# Substitutions in an antibody Fv directed at a DUF3791 domain-containing protein

The target is a DUF3791 domain-containing protein from Bacteroidales.

Target sequence: MSKETLNIIEYTIALVNEFAKRYGLSEEDSFQYIDKYNGMELINQCYEIMHTLSFSDSVEGMASYCRRNGGAL

Starting Fv, with VH and VL each numbered sequentially: VH: EVQLVESGGGLVQPGGSLRLSCAASGFTIDDYAMHWVRQAPGKGLEWVAGIYPDEGKTYYADSVKGRFTISADTSKNTAYLQMNSLRAEDTAVYYCARPFVVESNRQGYWGQGTLVTVSS VL: DIQMTQSPSSLSASVGDRVTITCRASQDIVIFLAWYQQKPGKAPKLLISWGDILASGVPSRFSGSGSGTDFTLTISSLQPEDFATYYCQQLYSSLATFGQGTKVEIK

This is the structural model for those sequences.
């Protein structure tokens, strides 16, 4: 496993957890929601800029992306 | 309440230097990306420089690279723009901004601007 | 660098008109776009983040849409106070460039 891949995984876990806190979800429900609404693709495409931002900013971007893909949050 | 206050603008001769300050309140400056944006008289907005929470990495527009340096001092909650080797085309109002904001005081996330005039 | 091209450069419209301003990115910026309003002598004001999220206190007649390379700012019913210049900014790259601006004049 490359160092870059490990960094993306660690970032993804952290973002999912911060999203859970923001929206009052369990970590499992947060992951399932983000995955269902294609939010993992946002991370894969945009990791380079997203990991340089506060988690507050990144969570708002994830919420917007998920809503565009049918999410209710 | 989020507030950004710029200072340090003024009249300077070509080849001179100025340091602009952006004092932040209502948030911790290290937690958010901070930008300097300028606007020459009668012209549009030009992004100049940014400093990002990821290890304080900095980026510059080509027009200022090598001459301008953005930095932040966490203890003073203040961002800076050190401007060296100033040229007439650097004449502008300089704004500091926190760009990634959904809910805000509309004027508190951009400063009021500080005028830099570079003239012989 | 990612170039941002706004269209039109200027327009005139009457109070009550629907106004549409477009912004095109030179490469895919996903949803990393903000819209600003600037009135003469004032600092820019954030209207829209993430392509479509209305900033707090911004009237609901403003809306944003689009993703990828093509983004739109819409004013559903133009008001006299909407006379201003509008800018888009991409925030996908750490070099966060602006469009050239669109000046909206009220007839």
């Amino acid at each position: 496993m490359s160092k870059e891949t490990l960094n993306i995984i660690e970032y993804t876990i952290a973002l999912v957890n911060e999203f859970a806190k923001r929206y009052g979800l369990s970590e499992e429900d947060s992951f399932q929601y983000i995955d269902k609404y294609n939010g993992m693709e946002l991370i894969n495409q945009c990791y380079e800029i997203m990991h340089t931002l506060s988690f507050s900013d990144s969570v708002e971007g994830m919420a917007s992306y998920c809503r565009r893909n049918g999410g209710a949050l | 309440e989020v507030q950004l206050v710029e200072s340090g603008g003024g009249l300077v001769q070509p080849g001179g230097s100025l340091r602009l300050s952006c004092a932040a309140s209502g948030f911790t400056i290290d937690d958010y990306a901070m930008h300097w944006v300028r606007q020459a008289p009668g012209k549009g907005l030009e992004w100049v420089a940014g400093i990002y929470p990821d290890e304080g990495k900095t980026y510059y527009a080509d027009s200022v690279k090598g001459r301008f340096t953005i930095s932040a001092d966490t203890s003073k909650n203040t961002a800076y723009l050190q401007m060296n080797s100033l040229r007439a085309e650097d004449t502008a109002v300089y704004y500091c901004a926190r760009p990634f904001v959904v809910e805000s005081n509309r004027q508190g996330y951009w400063g009021q601007g500080t005028l830099v005039t570079v003239s012989s | 660098d990612i170039q941002m091209t706004q269209s039109p450069s200027s327009l005139s419209a009457s109070v009550g008109d629907r106004v549409t301003i477009t912004c095109r990115a030179s490469q895919d910026i996903v949803i990393f776009l903000a819209w600003y309003q600037q009135k003469p002598g004032k600092a820019p004001k954030l209207l829209i983040s993430w392509g479509d999220i209305l900033a707090s206190g911004v009237p609901s007649r403003f809306s944003g849409s689009g993703s990828g390379t093509d983004f739109t700012l819409t004013i559903s019913s133009l008001q006299p106070e909407d006379f201003a210049t509008y800018y888009c900014q991409q925030l996908y790259s750490s070099l966060a460039t602006f469009g050239q601006g669109t000046k909206v004049e009220i007839k």

Every structure and binding outcome described here is a computational prediction, and none is a measurement.

## Step 1: VL D52Y

VL D52Y, in CDR-L2, comes out behind the starting design in the prediction. The aspartate forms a hydrogen bond with target S64 and a salt bridge with target R68, whereas tyrosine only rests against them. VL I31 and W50 also lose contact with R68, suggesting that the carboxylate helps hold this arginine in place. The starting sequence remains the working design.

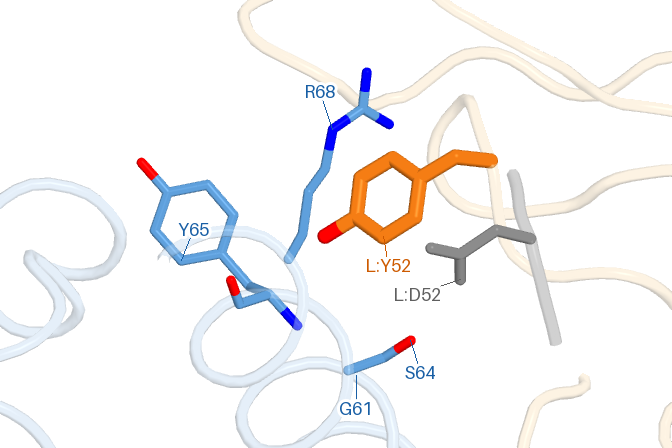
VL D52Y beside target S64, Y65 and R68, with the old side chain gray, the new one orange and target residues blue. These views use one predicted model apiece and draw its polar contacts as dashes; the discussion ignores those that don't recur across predictions.

## Step 2: VH Y52G, VH V102I and VL W50N

Together, VH Y52G, VH V102I and VL W50N fall far behind, with no reliable pose predicted. In the working design, VL W50 lies against target G61 and its backbone hydrogen-bonds to target R68, while the two VH residues only graze the target. Losing two large aromatic side chains may be costly, but the effects cannot be separated.

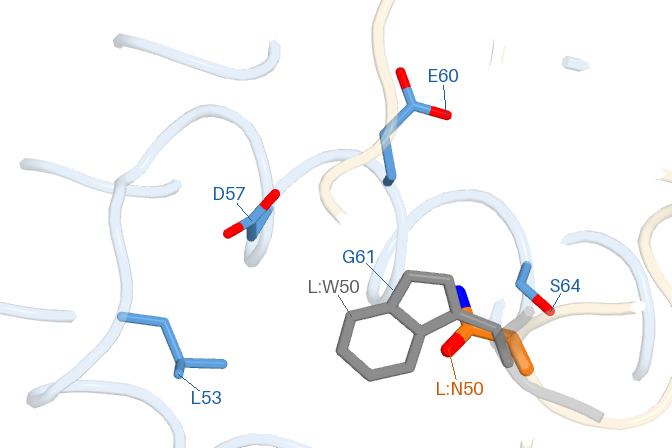
VL W50N, laid onto the earlier design's pose, with target L53, D57, G61 and S64.

## Step 3: VL D52T and VL Y92E

The prediction puts VL D52T with VL Y92E far behind and yields no dependable pose. Threonine cannot reproduce the salt bridge to target R68, and glutamate places a charge where the CDR-L3 tyrosine covers target C46. Either could contribute.

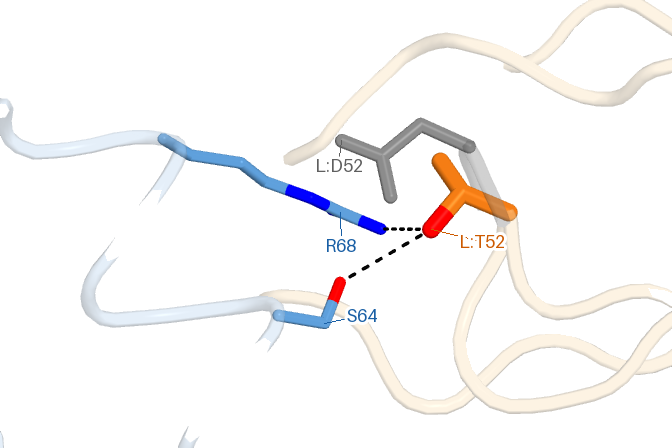
VL D52T with target S64 and R68.

## Step 4: VH D54G

VH D54G, in CDR-H2, comes out level with the working design and is not retained. Glycine gives up a hydrogen bond to target H51 and contact with target T52, so these interactions appear dispensable.

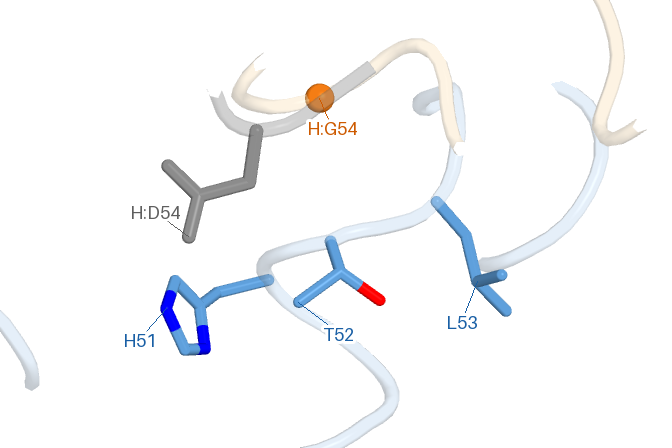
VH D54G with target H51, T52 and L53.

## Step 5: VH D54P and VL V30A

Combining VH D54P with VL V30A leaves the design behind in the prediction. Proline makes no stable target contact. In CDR-L1, valine sits against target C46 and Y65, whereas alanine only brushes Q45 and C46. New hydrogen bonds from VH Y52, E55 and V102 do not compensate. Since step 4 tolerates losing the aspartate, the cost may lie in the smaller alanine or in proline's backbone constraint.

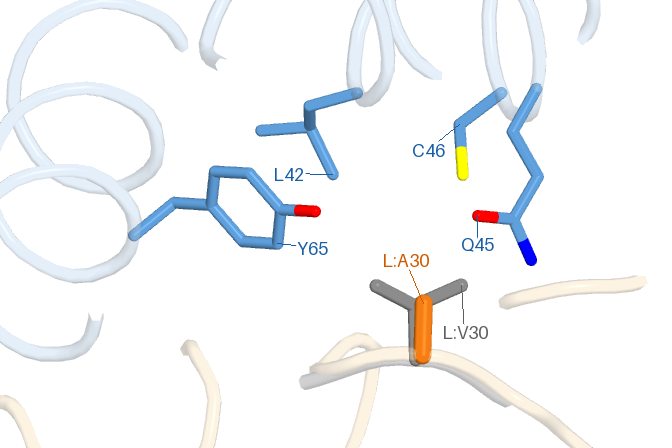
VL V30A with target Q45, C46 and Y65.

## Step 6: VL G51E

VL G51E, in CDR-L2, comes out far behind. The glycine scarcely reaches target R68, while glutamate lies along it and forms a salt bridge, and VL W50 gains a backbone hydrogen bond to target S64. These contacts do not explain the result. The loop may need glycine's backbone freedom, or tolerate poorly a second acid beside VL D52.

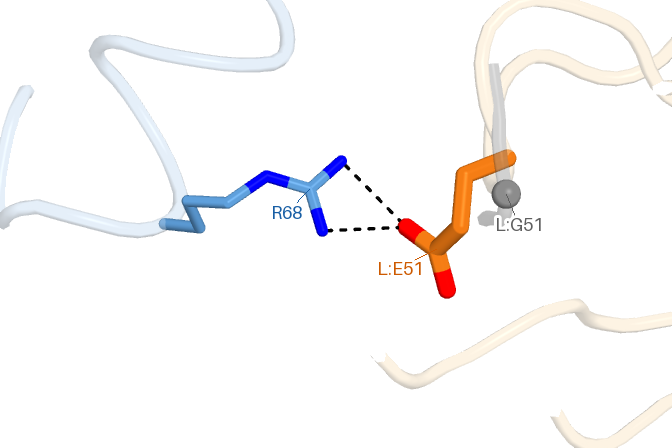
VL G51E with target R68.

## Step 7: VL V30F

The prediction places VL V30F about even with the working design, and valine stays. The ring keeps contact with target C46 and trades Y65 for Q45. VL I31 and F32 gain contacts with target G61 and L42, without a net benefit.

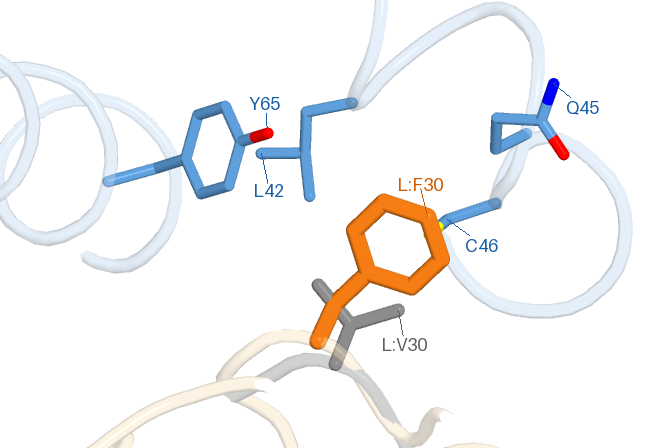
VL V30F with target L42, Q45, C46 and Y65.

## Step 8: VL V30L

VL V30L ends up behind in the prediction. Leucine skims target L42, Q45 and C46 without matching valine's close fit against C46 and Y65. Because the larger phenylalanine is tolerated, shape probably matters more than size here.

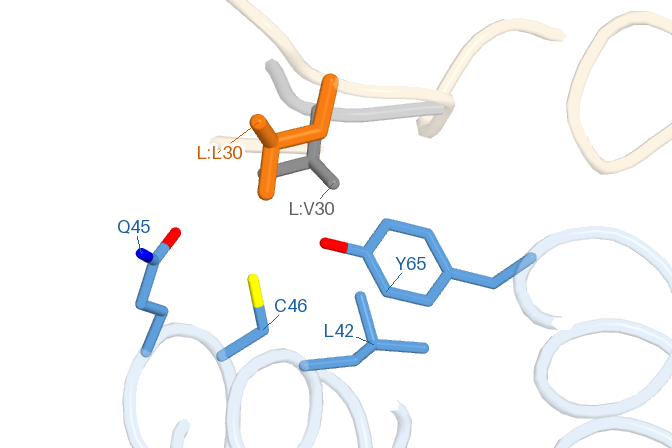
VL V30L with target L42, Q45, C46 and Y65.

## Step 9: VH P53T

VH P53T, in CDR-H2, comes out ahead and becomes the working design. Proline rests on target T52, whereas threonine only lightly touches H51 and T52, and neighboring VH D54 gains contact with H51. The contacts offer little explanation, although removing proline may let the loop settle more favorably.

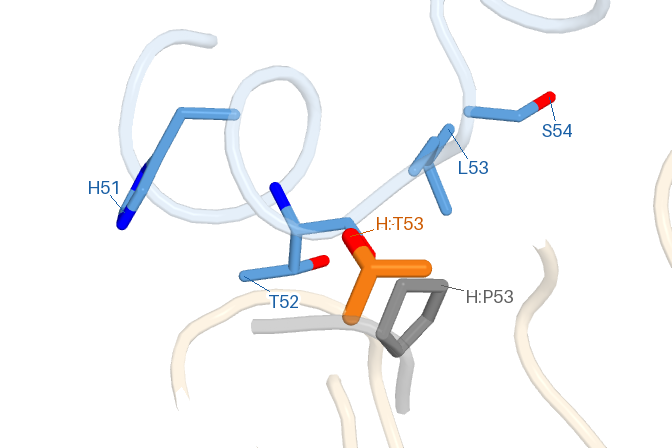
VH P53T with target H51, T52, L53 and S54.

## Step 10: VL I53V

With VL I53V, in CDR-L2, the design moves ahead in the prediction, and the substitution is carried forward. Isoleucine presses against target S64, while valine, one carbon smaller, only grazes E60, S64 and R67. No gained contact accounts for this, but the shorter side chain may fit more easily beside the helix.

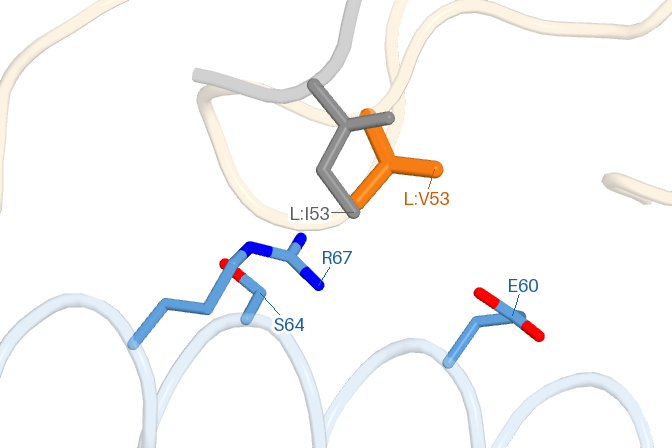
VL I53V with target E60, S64 and R67.

## Step 11: VH V102N, VL F32W and VL V53Q

The combination of VH V102N, VL F32W and VL V53Q lands far behind. In CDR-H3, asparagine loses valine's backbone hydrogen bond to target D57 and its close contact with E60. Tryptophan keeps target C46, I49 and M50 but exchanges L42 for L53, and glutamine adds a hydrogen bond to target R67.

VH T53 gains hydrogen bonds to target T52, but VH Y32 loses target S54, and VL W50 loses target L53 and D57. The larger ring may displace W50, though no substitution is tested alone.

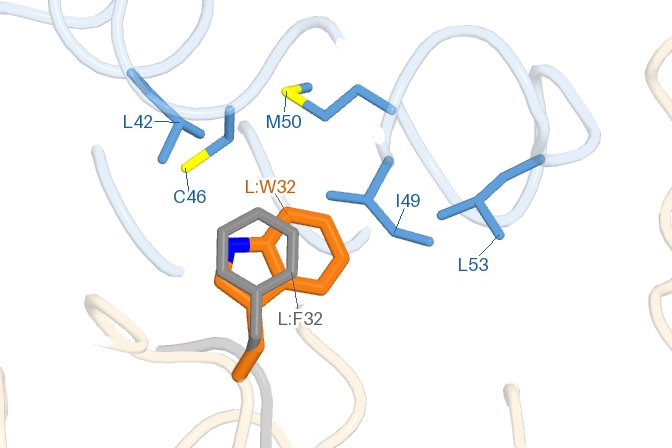
VL F32W with target C46, I49, M50 and L53.

## Step 12: VL I31Y, VL F32V and VL D52Y

VL I31Y, F32V and D52Y together come out far behind, with no credible pose. They alter the isoleucine lying against target Y65 and R68, shrink the ring covering target L42, C46, I49 and M50, and remove the salt bridge to R68. D52Y is unfavorable alone in step 1, and the other two may add to that cost.

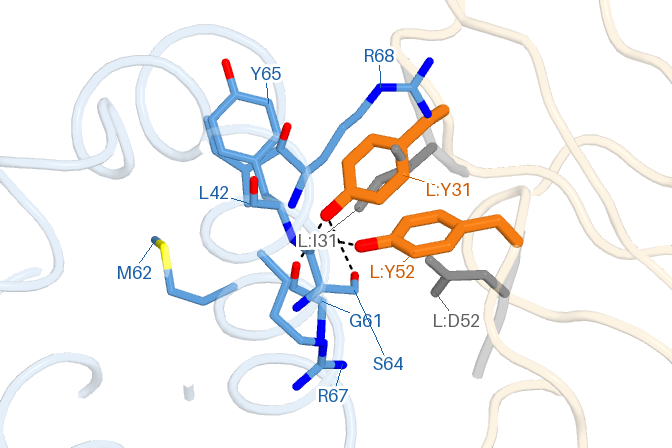
VL I31Y and D52Y with target L42, S64, Y65 and R68.

## Step 13: VL L91M

VL L91M, in CDR-L3, comes out neither ahead nor behind and is set aside. Leucine just reaches target I49, and methionine touches I49 and L53 equally lightly. Neither appears to fill the available space.

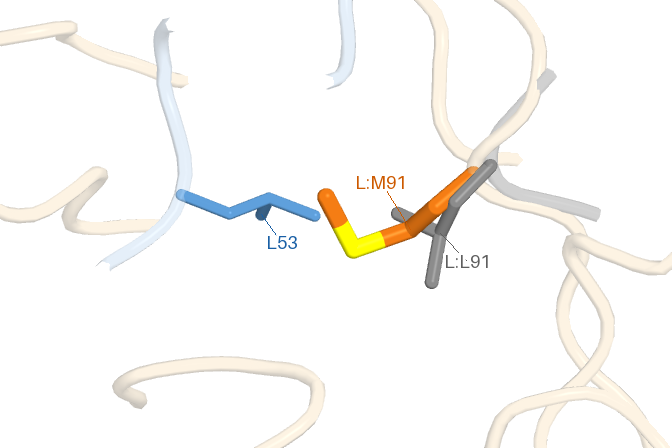
VL L91M with target L53.

## Step 14: VH Y52R, VH R98L and VL Y92L

The prediction is essentially unchanged by VH Y52R, VH R98L and VL Y92L, so none is kept. Arginine preserves tyrosine's contact with target T52 and adds a hydrogen bond to the backbone of target E48. VL L92 sits more firmly on target C46 than the tyrosine does. VH R98L removes a salt bridge to target D57, while VH R106 gains one with target E60 and VH Y32 loses target S54. Gains and losses may cancel.

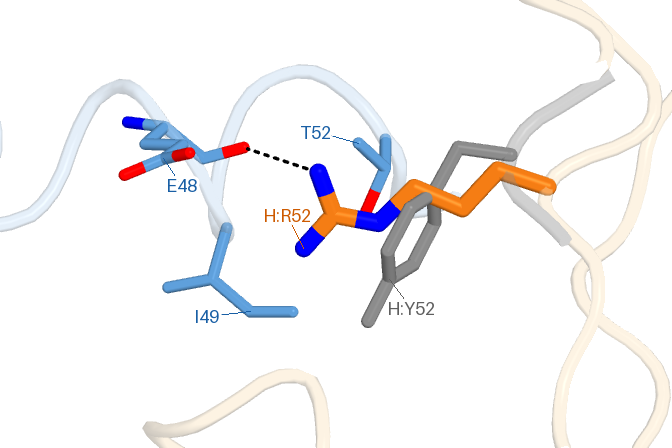
VH Y52R with target E48, I49 and T52.

## Step 15: VH Q107G and VL F32L

VH Q107G with VL F32L comes out ahead, and both enter the working design. Leucine keeps target C46 and I49 but releases L42 and M50, which VL I31 and W50 respectively take up. VL V30 also gains target Q45. The smaller side chain may let its neighbors approach the helix. VH position 107 has no stable target contact before or after, but an indirect effect on CDR-H3 remains possible.

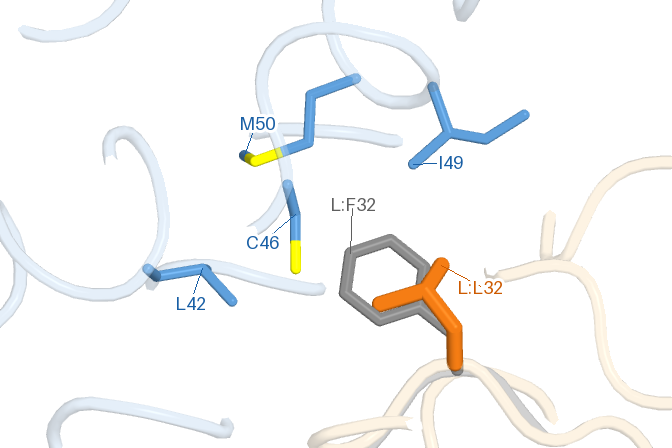
VL F32L with target L42, C46, I49 and M50.

## Step 16: VL V30T, VL D52R and VL V53I

Introducing VL V30T, D52R and V53I puts the design far behind, and the prediction finds no trustworthy pose. Threonine brings a hydroxyl to the contact with target Q45 and C46, and isoleucine reverses step 10. Arginine replaces the acidic partner of target R68 with a like charge, a plausible cause that this step does not isolate.

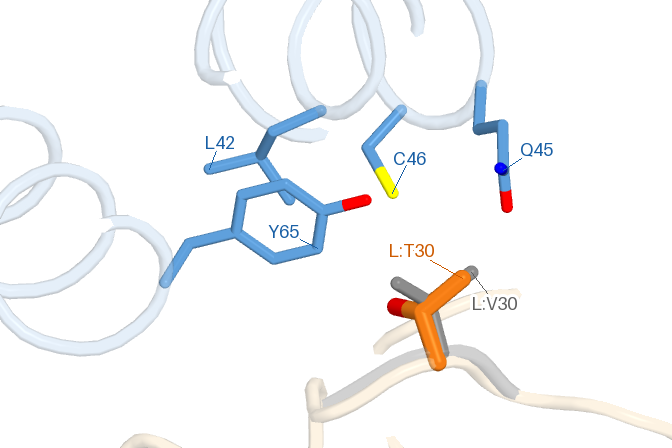
VL V30T, laid onto the earlier design's pose, with target Q45, C46 and Y65.

## Step 17: VH A33I, VH F100L and VL V53I

VH A33I, VH F100L and VL V53I finish level with the working design and are not adopted. In CDR-H1, alanine only grazes target T52, whereas isoleucine lies against it and forms a hydrogen bond between the backbones. VH L100 retains phenylalanine's contact with target L53, and VL I53 meets target E60 and S64 more closely than valine. Given step 10, this last substitution may offset a gain elsewhere.

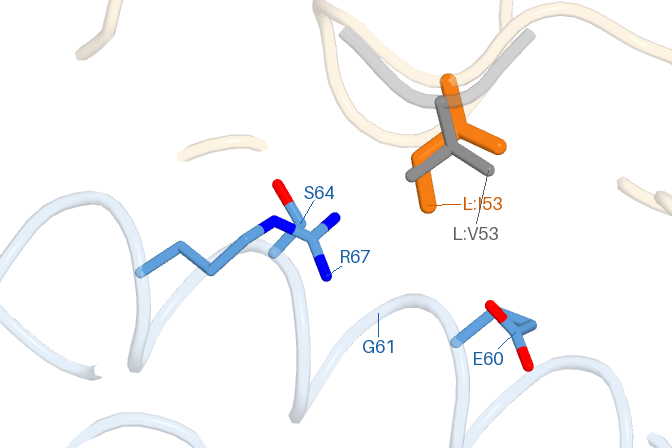
VL V53I with target E60, S64 and R67.

## Step 18: VH A33L, VH S104D and VL L91F

The prediction places VH A33L, VH S104D and VL L91F ahead, and all are kept. VH L33 forms a backbone-to-backbone hydrogen bond with target T52, and VL F91 turns a glancing contact with target I49 into a firm one. VH position 104 makes no stable target contact in either form.

VH Y52 and E55 close in on target H51, while VL V30, I31 and W50 lose contacts with target Q45, L42 and D57, respectively. A snugger fit around target I49 to T52 may explain the gain, but credit cannot be assigned to one substitution.

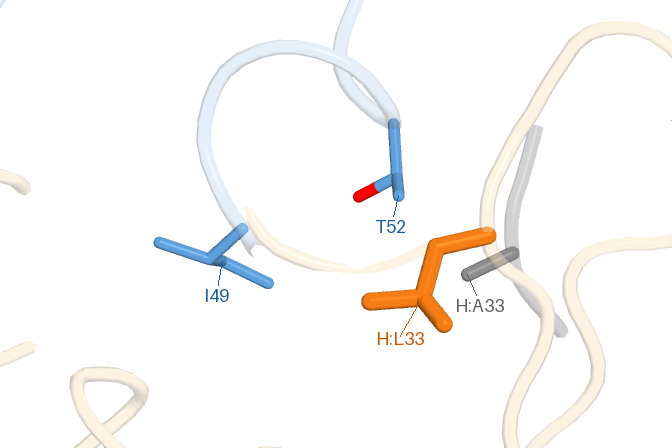
VH A33L with target I49 and T52.

## The resulting design

The design from step 18 is the best overall, coming out far ahead of the start with a confidently predicted interface. It carries VH A33L, P53T, S104D and Q107G, and VL F32L, I53V and L91F.

Final Fv: VH: EVQLVESGGGLVQPGGSLRLSCAASGFTIDDYLMHWVRQAPGKGLEWVAGIYTDEGKTYYADSVKGRFTISADTSKNTAYLQMNSLRAEDTAVYYCARPFVVEDNRGGYWGQGTLVTVSS VL: DIQMTQSPSSLSASVGDRVTITCRASQDIVILLAWYQQKPGKAPKLLISWGDVLASGVPSRFSGSGSGTDFTLTISSLQPEDFATYYCQQFYSSLATFGQGTKVEIK

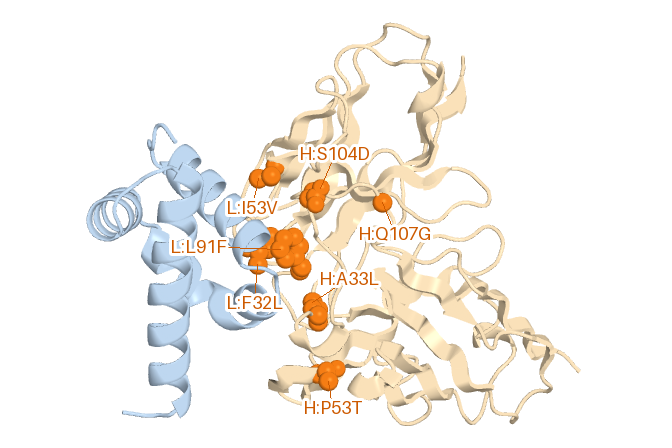
The whole final complex, with the target pale blue, the Fv pale orange and side chains that differ from the start as orange spheres.

## What the predictions favor for this target

The clearest preference is for aspartate at VL 52, paired with target S64 and R68. Every variant replacing it comes out behind, although only tyrosine is tested alone. The surrounding modelled interface keeps glycine at VL 51, tryptophan at VL 50 across target M50, L53 and G61, and isoleucine at VL 31 against Y65 and R68. Valine is favored over isoleucine at VL 53.

Target C46, I49 and Y65 are met by well-fitting, largely nonpolar side chains: VL V30, L32, F91 and Y92. On the VH side, L33 and Y52 engage target T52, Y52 and E55 hydrogen-bond to target H51, and Y32 and F100 cover target L53. VH K57 pairs with target E48, while the backbones of VH V102 and E103 bond to target D57. Support for most of these choices comes from combined substitutions or the final model alone.

The predictions argue against removing the acid at VL 52 and against glutamate at VL 51 or leucine at VL 30. They also give no reason to pursue extra contacts for their own sake, since an added salt bridge accompanies a large setback and two single substitutions come out ahead while loosening their own contacts.